# Mutating a nanobody against a phage ABA sandwich domain protein

The starting nanobody lies against the strands and adjoining loops of its target, a phage ABA sandwich domain-containing protein from bacteria. All structures and binding outcomes here are computed predictions, not measurements. Numbering is sequential along each chain, with no antibody scheme.

Target: MPKMPLWKTPKDIAKALEDGDGFWEDERWSPIMLIVMSGTEYEGREISVAWQIEFDPSEDVFEAANARLEDKEIDPDGYGWGEYIQKAIQESNPVLAKRLHTTDCELGTCVIWVESEDDCRALLEATWKLIFTE

Starting nanobody: QVQLVESGGGLVQPGGSLRLSCAASGFKSLRLIYSWVRQAPGEGFEWVSSINRNGDTEDGDSAKGRFTTSRDDAKNTLYLQMSNLQPEDTGVYYCATLFKGGGGYRLLSWGQGTQVTVSS

In silico complex, binder last:
Amino acid sequence: MPKMPLWKTPKDIAKALEDGDGFWEDERWSPIMLIVMSGTEYEGREISVAWQIEFDPSEDVFEAANARLEDKEIDPDGYGWGEYIQKAIQESNPVLAKRLHTTDCELGTCVIWVESEDDCRALLEATWKLIFTE
Amino acid sequence: QVQLVESGGGLVQPGGSLRLSCAASGFKSLRLIYSWVRQAPGEGFEWVSSINRNGDTEDGDSAKGRFTTSRDDAKNTLYLQMSNLQPEDTGVYYCATLFKGGGGYRLLSWGQGTQVTVSS
Repeated sequence: MPKMPLWKTPKDIAKALEDGDGFWEDERWSPIMLIVMSGTEYEGREISVAWQIEFDPSEDVFEAANARLEDKEIDPDGYGWGEYIQKAIQESNPVLAKRLHTTDCELGTCVIWVESEDDCRALLEATWKLIFTE
Repeated sequence: QVQLVESGGGLVQPGGSLRLSCAASGFKSLRLIYSWVRQAPGEGFEWVSSINRNGDTEDGDSAKGRFTTSRDDAKNTLYLQMSNLQPEDTGVYYCATLFKGGGGYRLLSWGQGTQVTVSS
């Protein structure tokens, strides 16, 4: 069972993003990718920073987690994982659940993003536990 | 950062073929989309084709039936196989990387371009 990484981000995320041409990523959460990106306009609101997690559920490391989703009659693809994660968070942290953006999910990739570091930490830690400790 | 280097351009006769390459390095997101874009002399940019990490392609009208986009993940390289080239295909061909995330598309990088000249 892999050990969850410590949450660690740049002290000045705006500077890290400028240095990375609008992006900063953290590979320590592999097989989940953590990507932070410069803000954009989203649905008529200005967002200062977008915090994204993504993973490819077809990778072998997800085999056991995917089997658990199949037992629940959930397809273990990017759409099914996105829906499952959102529902799981709804039970434990309904405020966070309302802030998740899951519409970028695809068949081959689960993609969830949020608008703050604290929400991203909560999202990423919850997702890690759903994959590796259930 | 993503770095992109195009190669494989040159002078060909009408009806000829070329294979362009784009060597990519850097950023590892699963959400990268690679595109081929071209610019004829004195004209704007024209989208040629795109390919995602899974190998799914979309082609512009000028590419359908003549050009094939592919990728080699082991070499981190994109290819544009062009066939039945015509003088109107003359231009500078660029590869570009887009990232789909955070509710939108973001341009990451452009290459320097490679010249394709189709001369009768």

The binder's F27 (CDR1) and F99, R106 and L108 (CDR3) gather around target F23, beside the nonpolar I35 and M37. Binder S29 and L30 hydrogen-bond to target E54, while binder R31 and K100 pair with target E106. Each mutant is compared with the parent, the best design so far.

## L30G and R106Q

Binding-wise, the L30G/R106Q mutant is predicted to be impaired, and it has no reliable pose. In the parent, L30 rests on target E54, F55, D56 and T109, and R106 lies across target F23, M37 and T40. Losing either surface could be responsible.

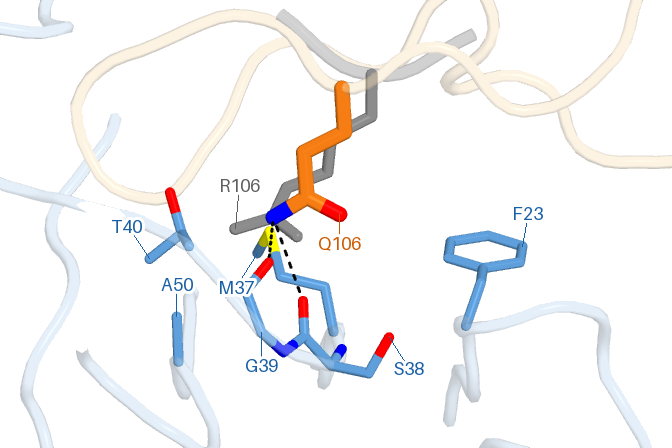
R106Q near target F23, M37 and T40, with the old side chain gray, the new one orange and target residues blue. Each close-up shows one of several predicted models, with close polar atoms joined by dashes; only those that persist from model to model count as bonds in the text.

## F27G and S29G

From what the model says, F27G with S29G likely has little effect on binding. F27's packing on target F23, E25 and I35 disappears, as does S29's hydrogen bond to target E54. Binder R31 gains a salt bridge to that glutamate, which may compensate. The parent stays.

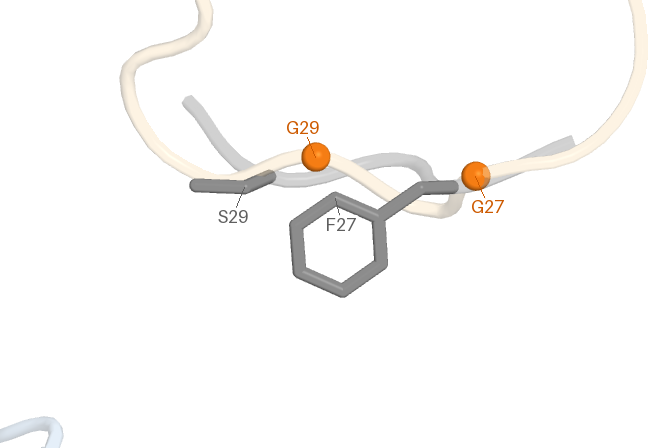
F27G and S29G, with the old binder laid onto the new pose and no target residue close enough to draw.

## R31N and R106H

With R31N and R106H in place, the binder appears to match the parent in predicted binding and is not kept. N31 trades the salt bridge with target E106 for a backbone hydrogen bond to target E54. H106 still covers target F23 and M37, so neither arginine's charge seems essential.

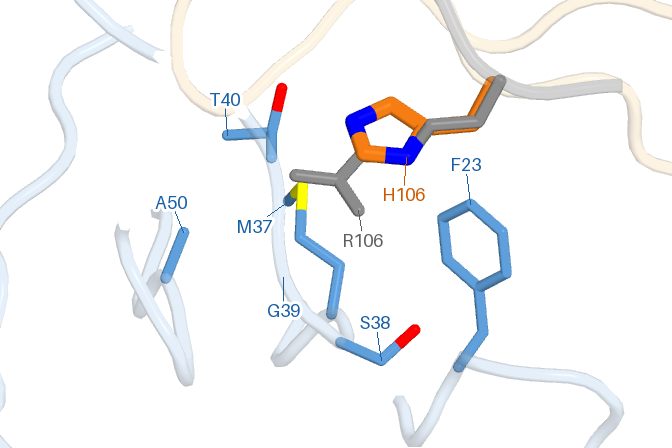
R106H beside target F23, M37, S38 and T40.

## R53T and L108I

Predicted binding is about unchanged for R53T with L108I, so the parent stands. In CDR2, T53 gives up arginine's salt bridge to target D56, apparently at little cost. I108, as nonpolar as leucine, keeps the contact with target F23.

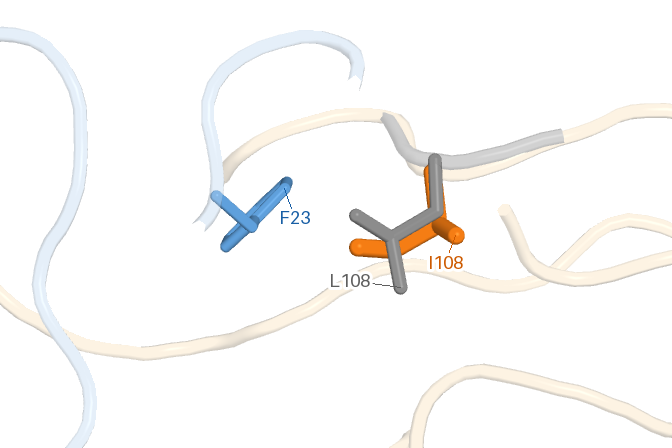
L108I beside target F23.

## R31Q and L108K

The model suggests that R31Q with L108K leaves binding much as it is, and neither is retained. Q31 loses target E106 but stays against target V111. K108 still meets target F23, probably through the hydrocarbon stretch of its side chain.

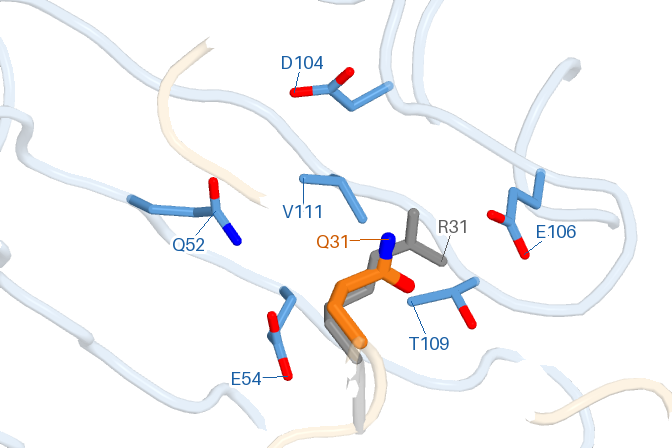
R31Q among target E54, E106 and V111.

## K28E and G102A

Carrying K28E and G102A, the binder is predicted to outbind the parent and replaces it. Binder position 28 only grazes the target, before and after. A102 moves its backbone hydrogen bond from target Q52 to T40 and adds packing on target W113. That nonpolar contact is a plausible cause, though neither mutation is tested alone.

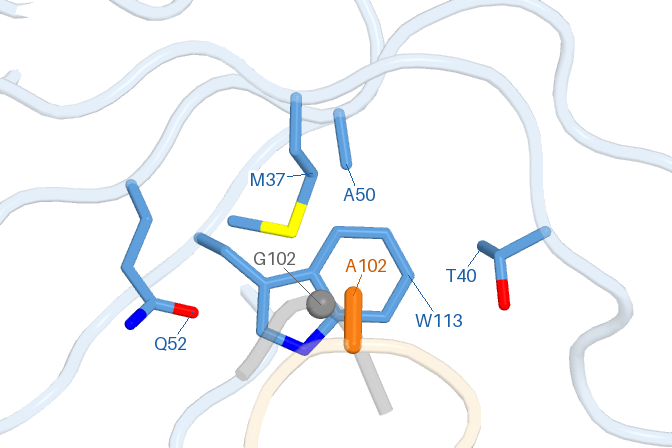
G102A near target T40, Q52 and W113.

## E28K and R53H

In predicted binding, the E28K/R53H mutant is level with the parent, which remains. The restored lysine brushes target E25, M33 and I35 just as glutamate does, suggesting that charge matters little here. H53 hydrogen-bonds to target D56, whereas this parent's R53 has no steady partner.

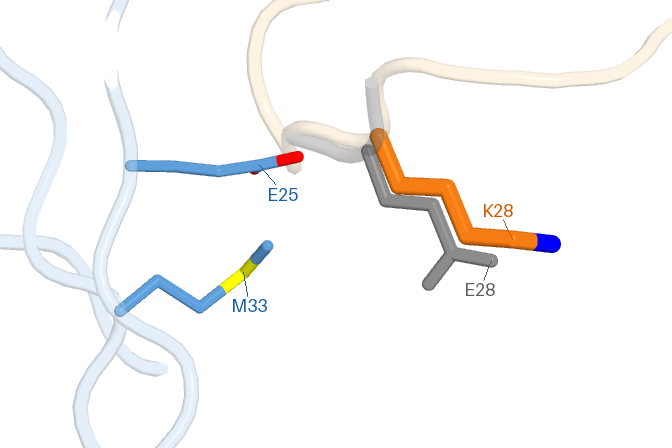
E28K beside target E25 and M33.

## G101F and A102G

According to the model, G101F with A102G likely enhances binding, and this mutant becomes the parent. G101 only skims the target, but F101 settles against target M37, T40, A50 and W113. G102 gives up W113 and bonds through its backbone to target D104. The ring probably covers this largely nonpolar patch better than alanine's methyl does, although the restored glycine may contribute.

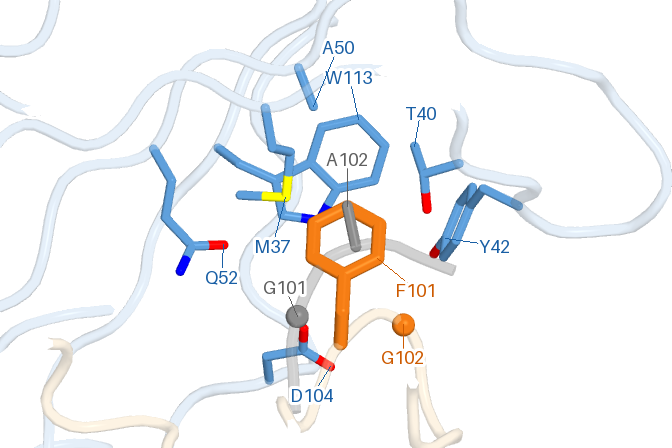
G101F and A102G among target M37, T40, A50, D104 and W113.

## F27N and G103H

With F27N and G103H, the binder is predicted to fall far below the parent, and no dependable pose emerges. Asparagine removes the ring lying on target F23, E25 and I35, yet glycine was tolerated there earlier. Suspicion therefore leans toward H103, which may crowd the CDR3 backbone near target D104.

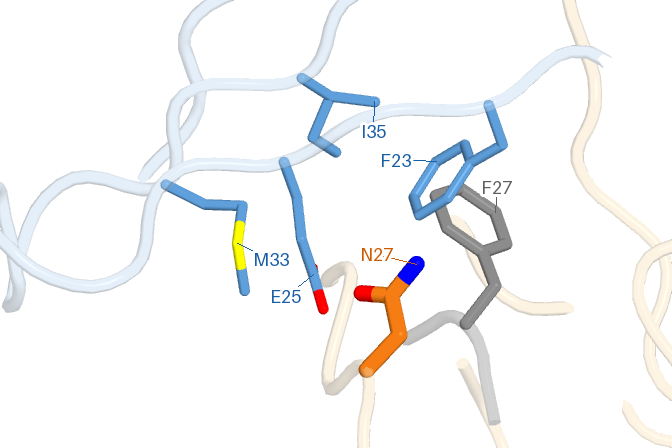
F27N near target F23, E25, M33 and I35.

## E28L and F99W

Predicted binding is severely impaired in the E28L/F99W mutant, which is dropped. Binder position 28 remains peripheral. W99 keeps target F23 and M37 and adds I35, while binder R106 loses F23. The larger ring may disturb this cluster, but the contacts do not explain so large a loss.

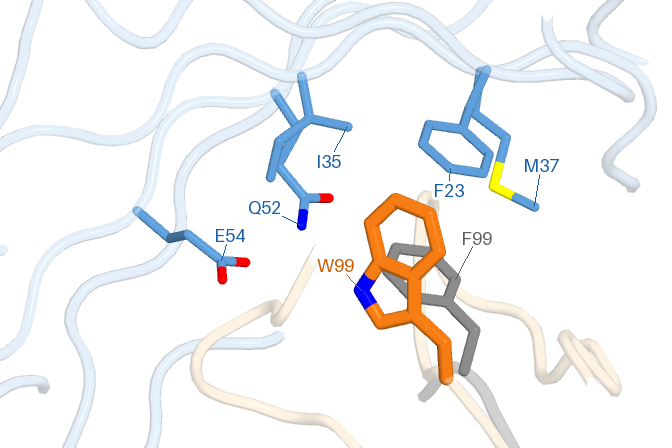
F99W among target F23, I35 and M37.

## R31N and F99D

The model indicates that R31N with F99D likely diminishes binding sharply. No trustworthy pose results, and the parent stays. R31's salt bridge to target E106 is sacrificed, but an earlier mutant tolerated N31. D99 is the likelier cause, since it puts a charge where phenylalanine covers nonpolar target F23 and M37.

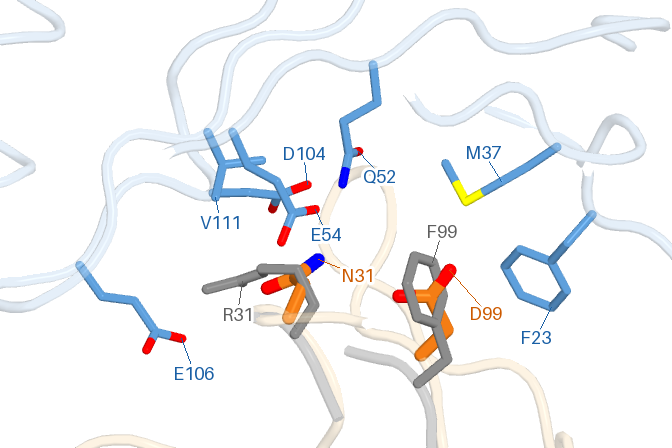
R31N and F99D near target F23, M37, E106 and V111.

## S29G and G103L

With S29G and G103L, the binder is expected to underperform the parent badly, and its pose is uncertain. Glycine cannot make S29's side-chain hydrogen bond to target E54, though that loss was tolerated before. Both mutants that replace G103 fare very poorly, suggesting that this position needs glycine's small size or backbone freedom.

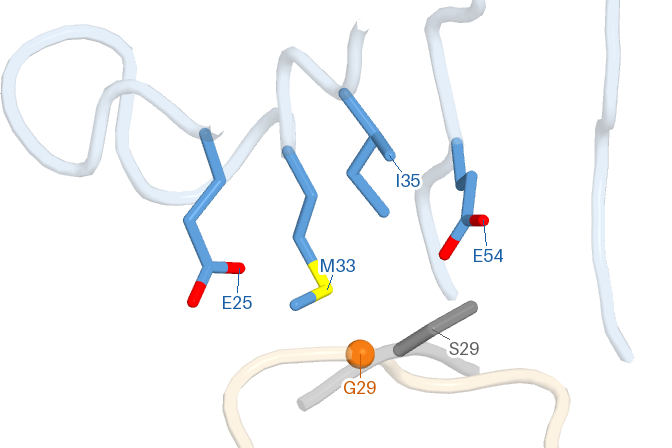
S29G near target E25, M33, I35 and E54, with the mutant laid onto the parent's pose.

## R31Q and R53H

Binding is predicted to improve with R31Q and R53H, and both are carried forward. Q31 keeps target V111 but drops the salt bridge to target E106, and H53 replaces the salt bridge to target D56 with a hydrogen bond. Each appeared earlier in a mutant that merely matched its parent, so the gain may depend on their pairing or on F101. The contacts offer no clear explanation.

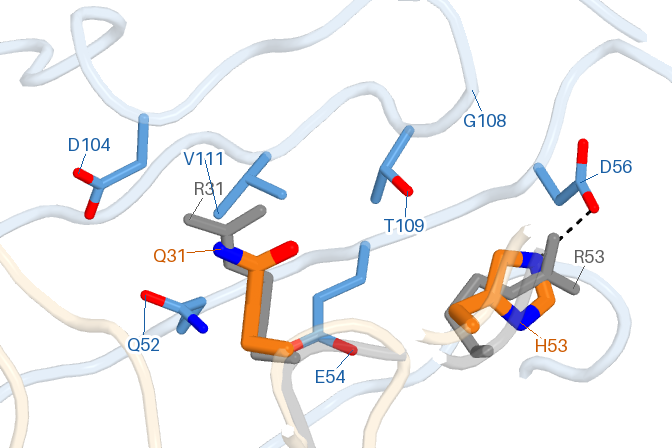
R31Q and R53H near target E54, D56 and V111.

## L30Y and Q31G

From the model's account, L30Y with Q31G likely weakens binding greatly, so the parent stands. Y30 keeps leucine's contacts and adds a hydrogen bond to target E59, while G31 leaves target V111. Binder F99 and R106 both lose target F23, suggesting that a change in CDR1 can unseat CDR3.

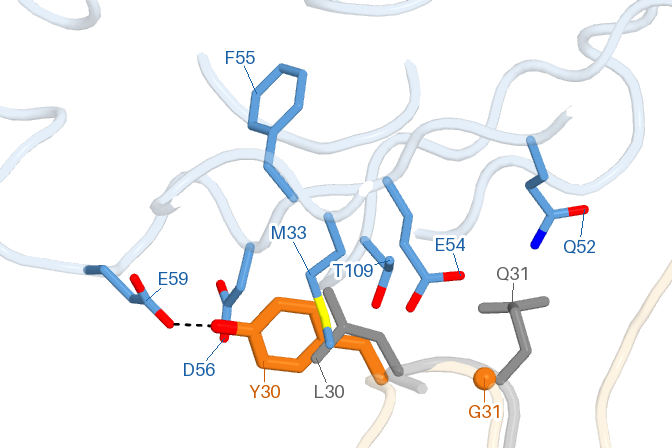
L30Y and Q31G near target M33, E54, F55, D56 and E59.

## E28K and G102N

With E28K and G102N, predicted binding roughly matches that of the parent, which is kept. K28 preserves the backbone hydrogen bond to target E25. N102 adds hydrogen bonds to target T40 and E41 and touches target W113, but binder R106 loses target F23, perhaps offsetting these gains.

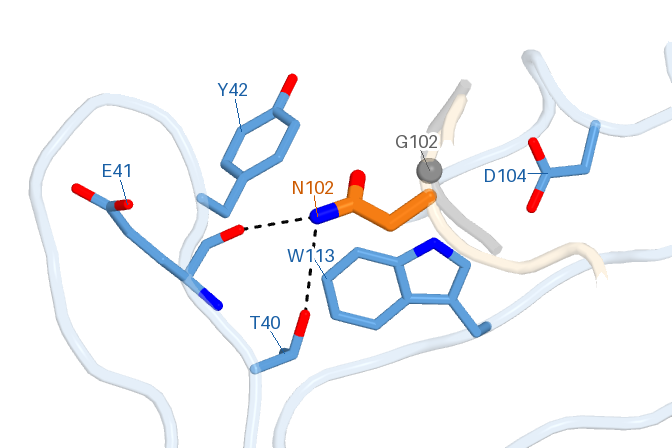
G102N beside target T40, E41, D104 and W113.

## The resulting design

The best design carries K28E, R31Q, R53H and G101F. It is predicted to bind far better than the starting nanobody, with moderate confidence in the modelled interface.

Final nanobody: QVQLVESGGGLVQPGGSLRLSCAASGFESLQLIYSWVRQAPGEGFEWVSSINHNGDTEDGDSAKGRFTTSRDDAKNTLYLQMSNLQPEDTGVYYCATLFKFGGGYRLLSWGQGTQVTVSS

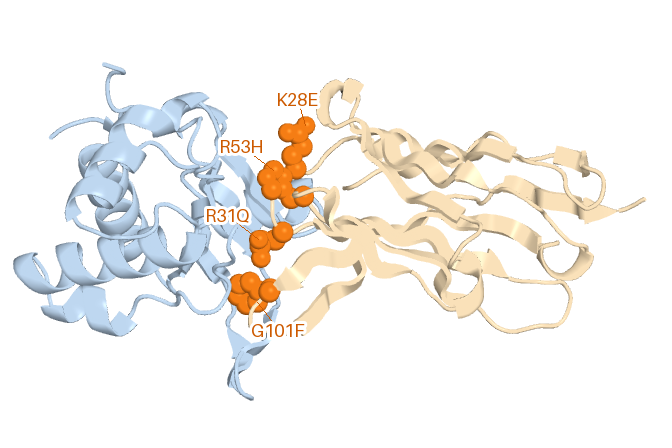
The whole complex, with the target pale blue, the binder pale orange and side chains that differ from the start as orange spheres.

## What this target wants

The predictions favor nonpolar cover for the target's strands: phenylalanine at binder position 99 over target F23 and M37, and another at 101 against target M37, T40, A50 and W113. They also favor leucine at binder 30, beside target E54 and F55, and glycine at 103, near target D104.

Although the site is acidic, neutral polar residues at binder 31 and 53 serve at least as well as arginine in the models, while K100 keeps its salt bridge to target E106. Binder positions 28, 102 and 108 accept some variety.

The predictions disfavor bulk at binder 103, aspartate or tryptophan at 99, and glycine or tyrosine at 30, though each was tried only alongside another mutation. Extra contacts alone do not ensure stronger predicted binding, especially when they come at the expense of packing on target F23.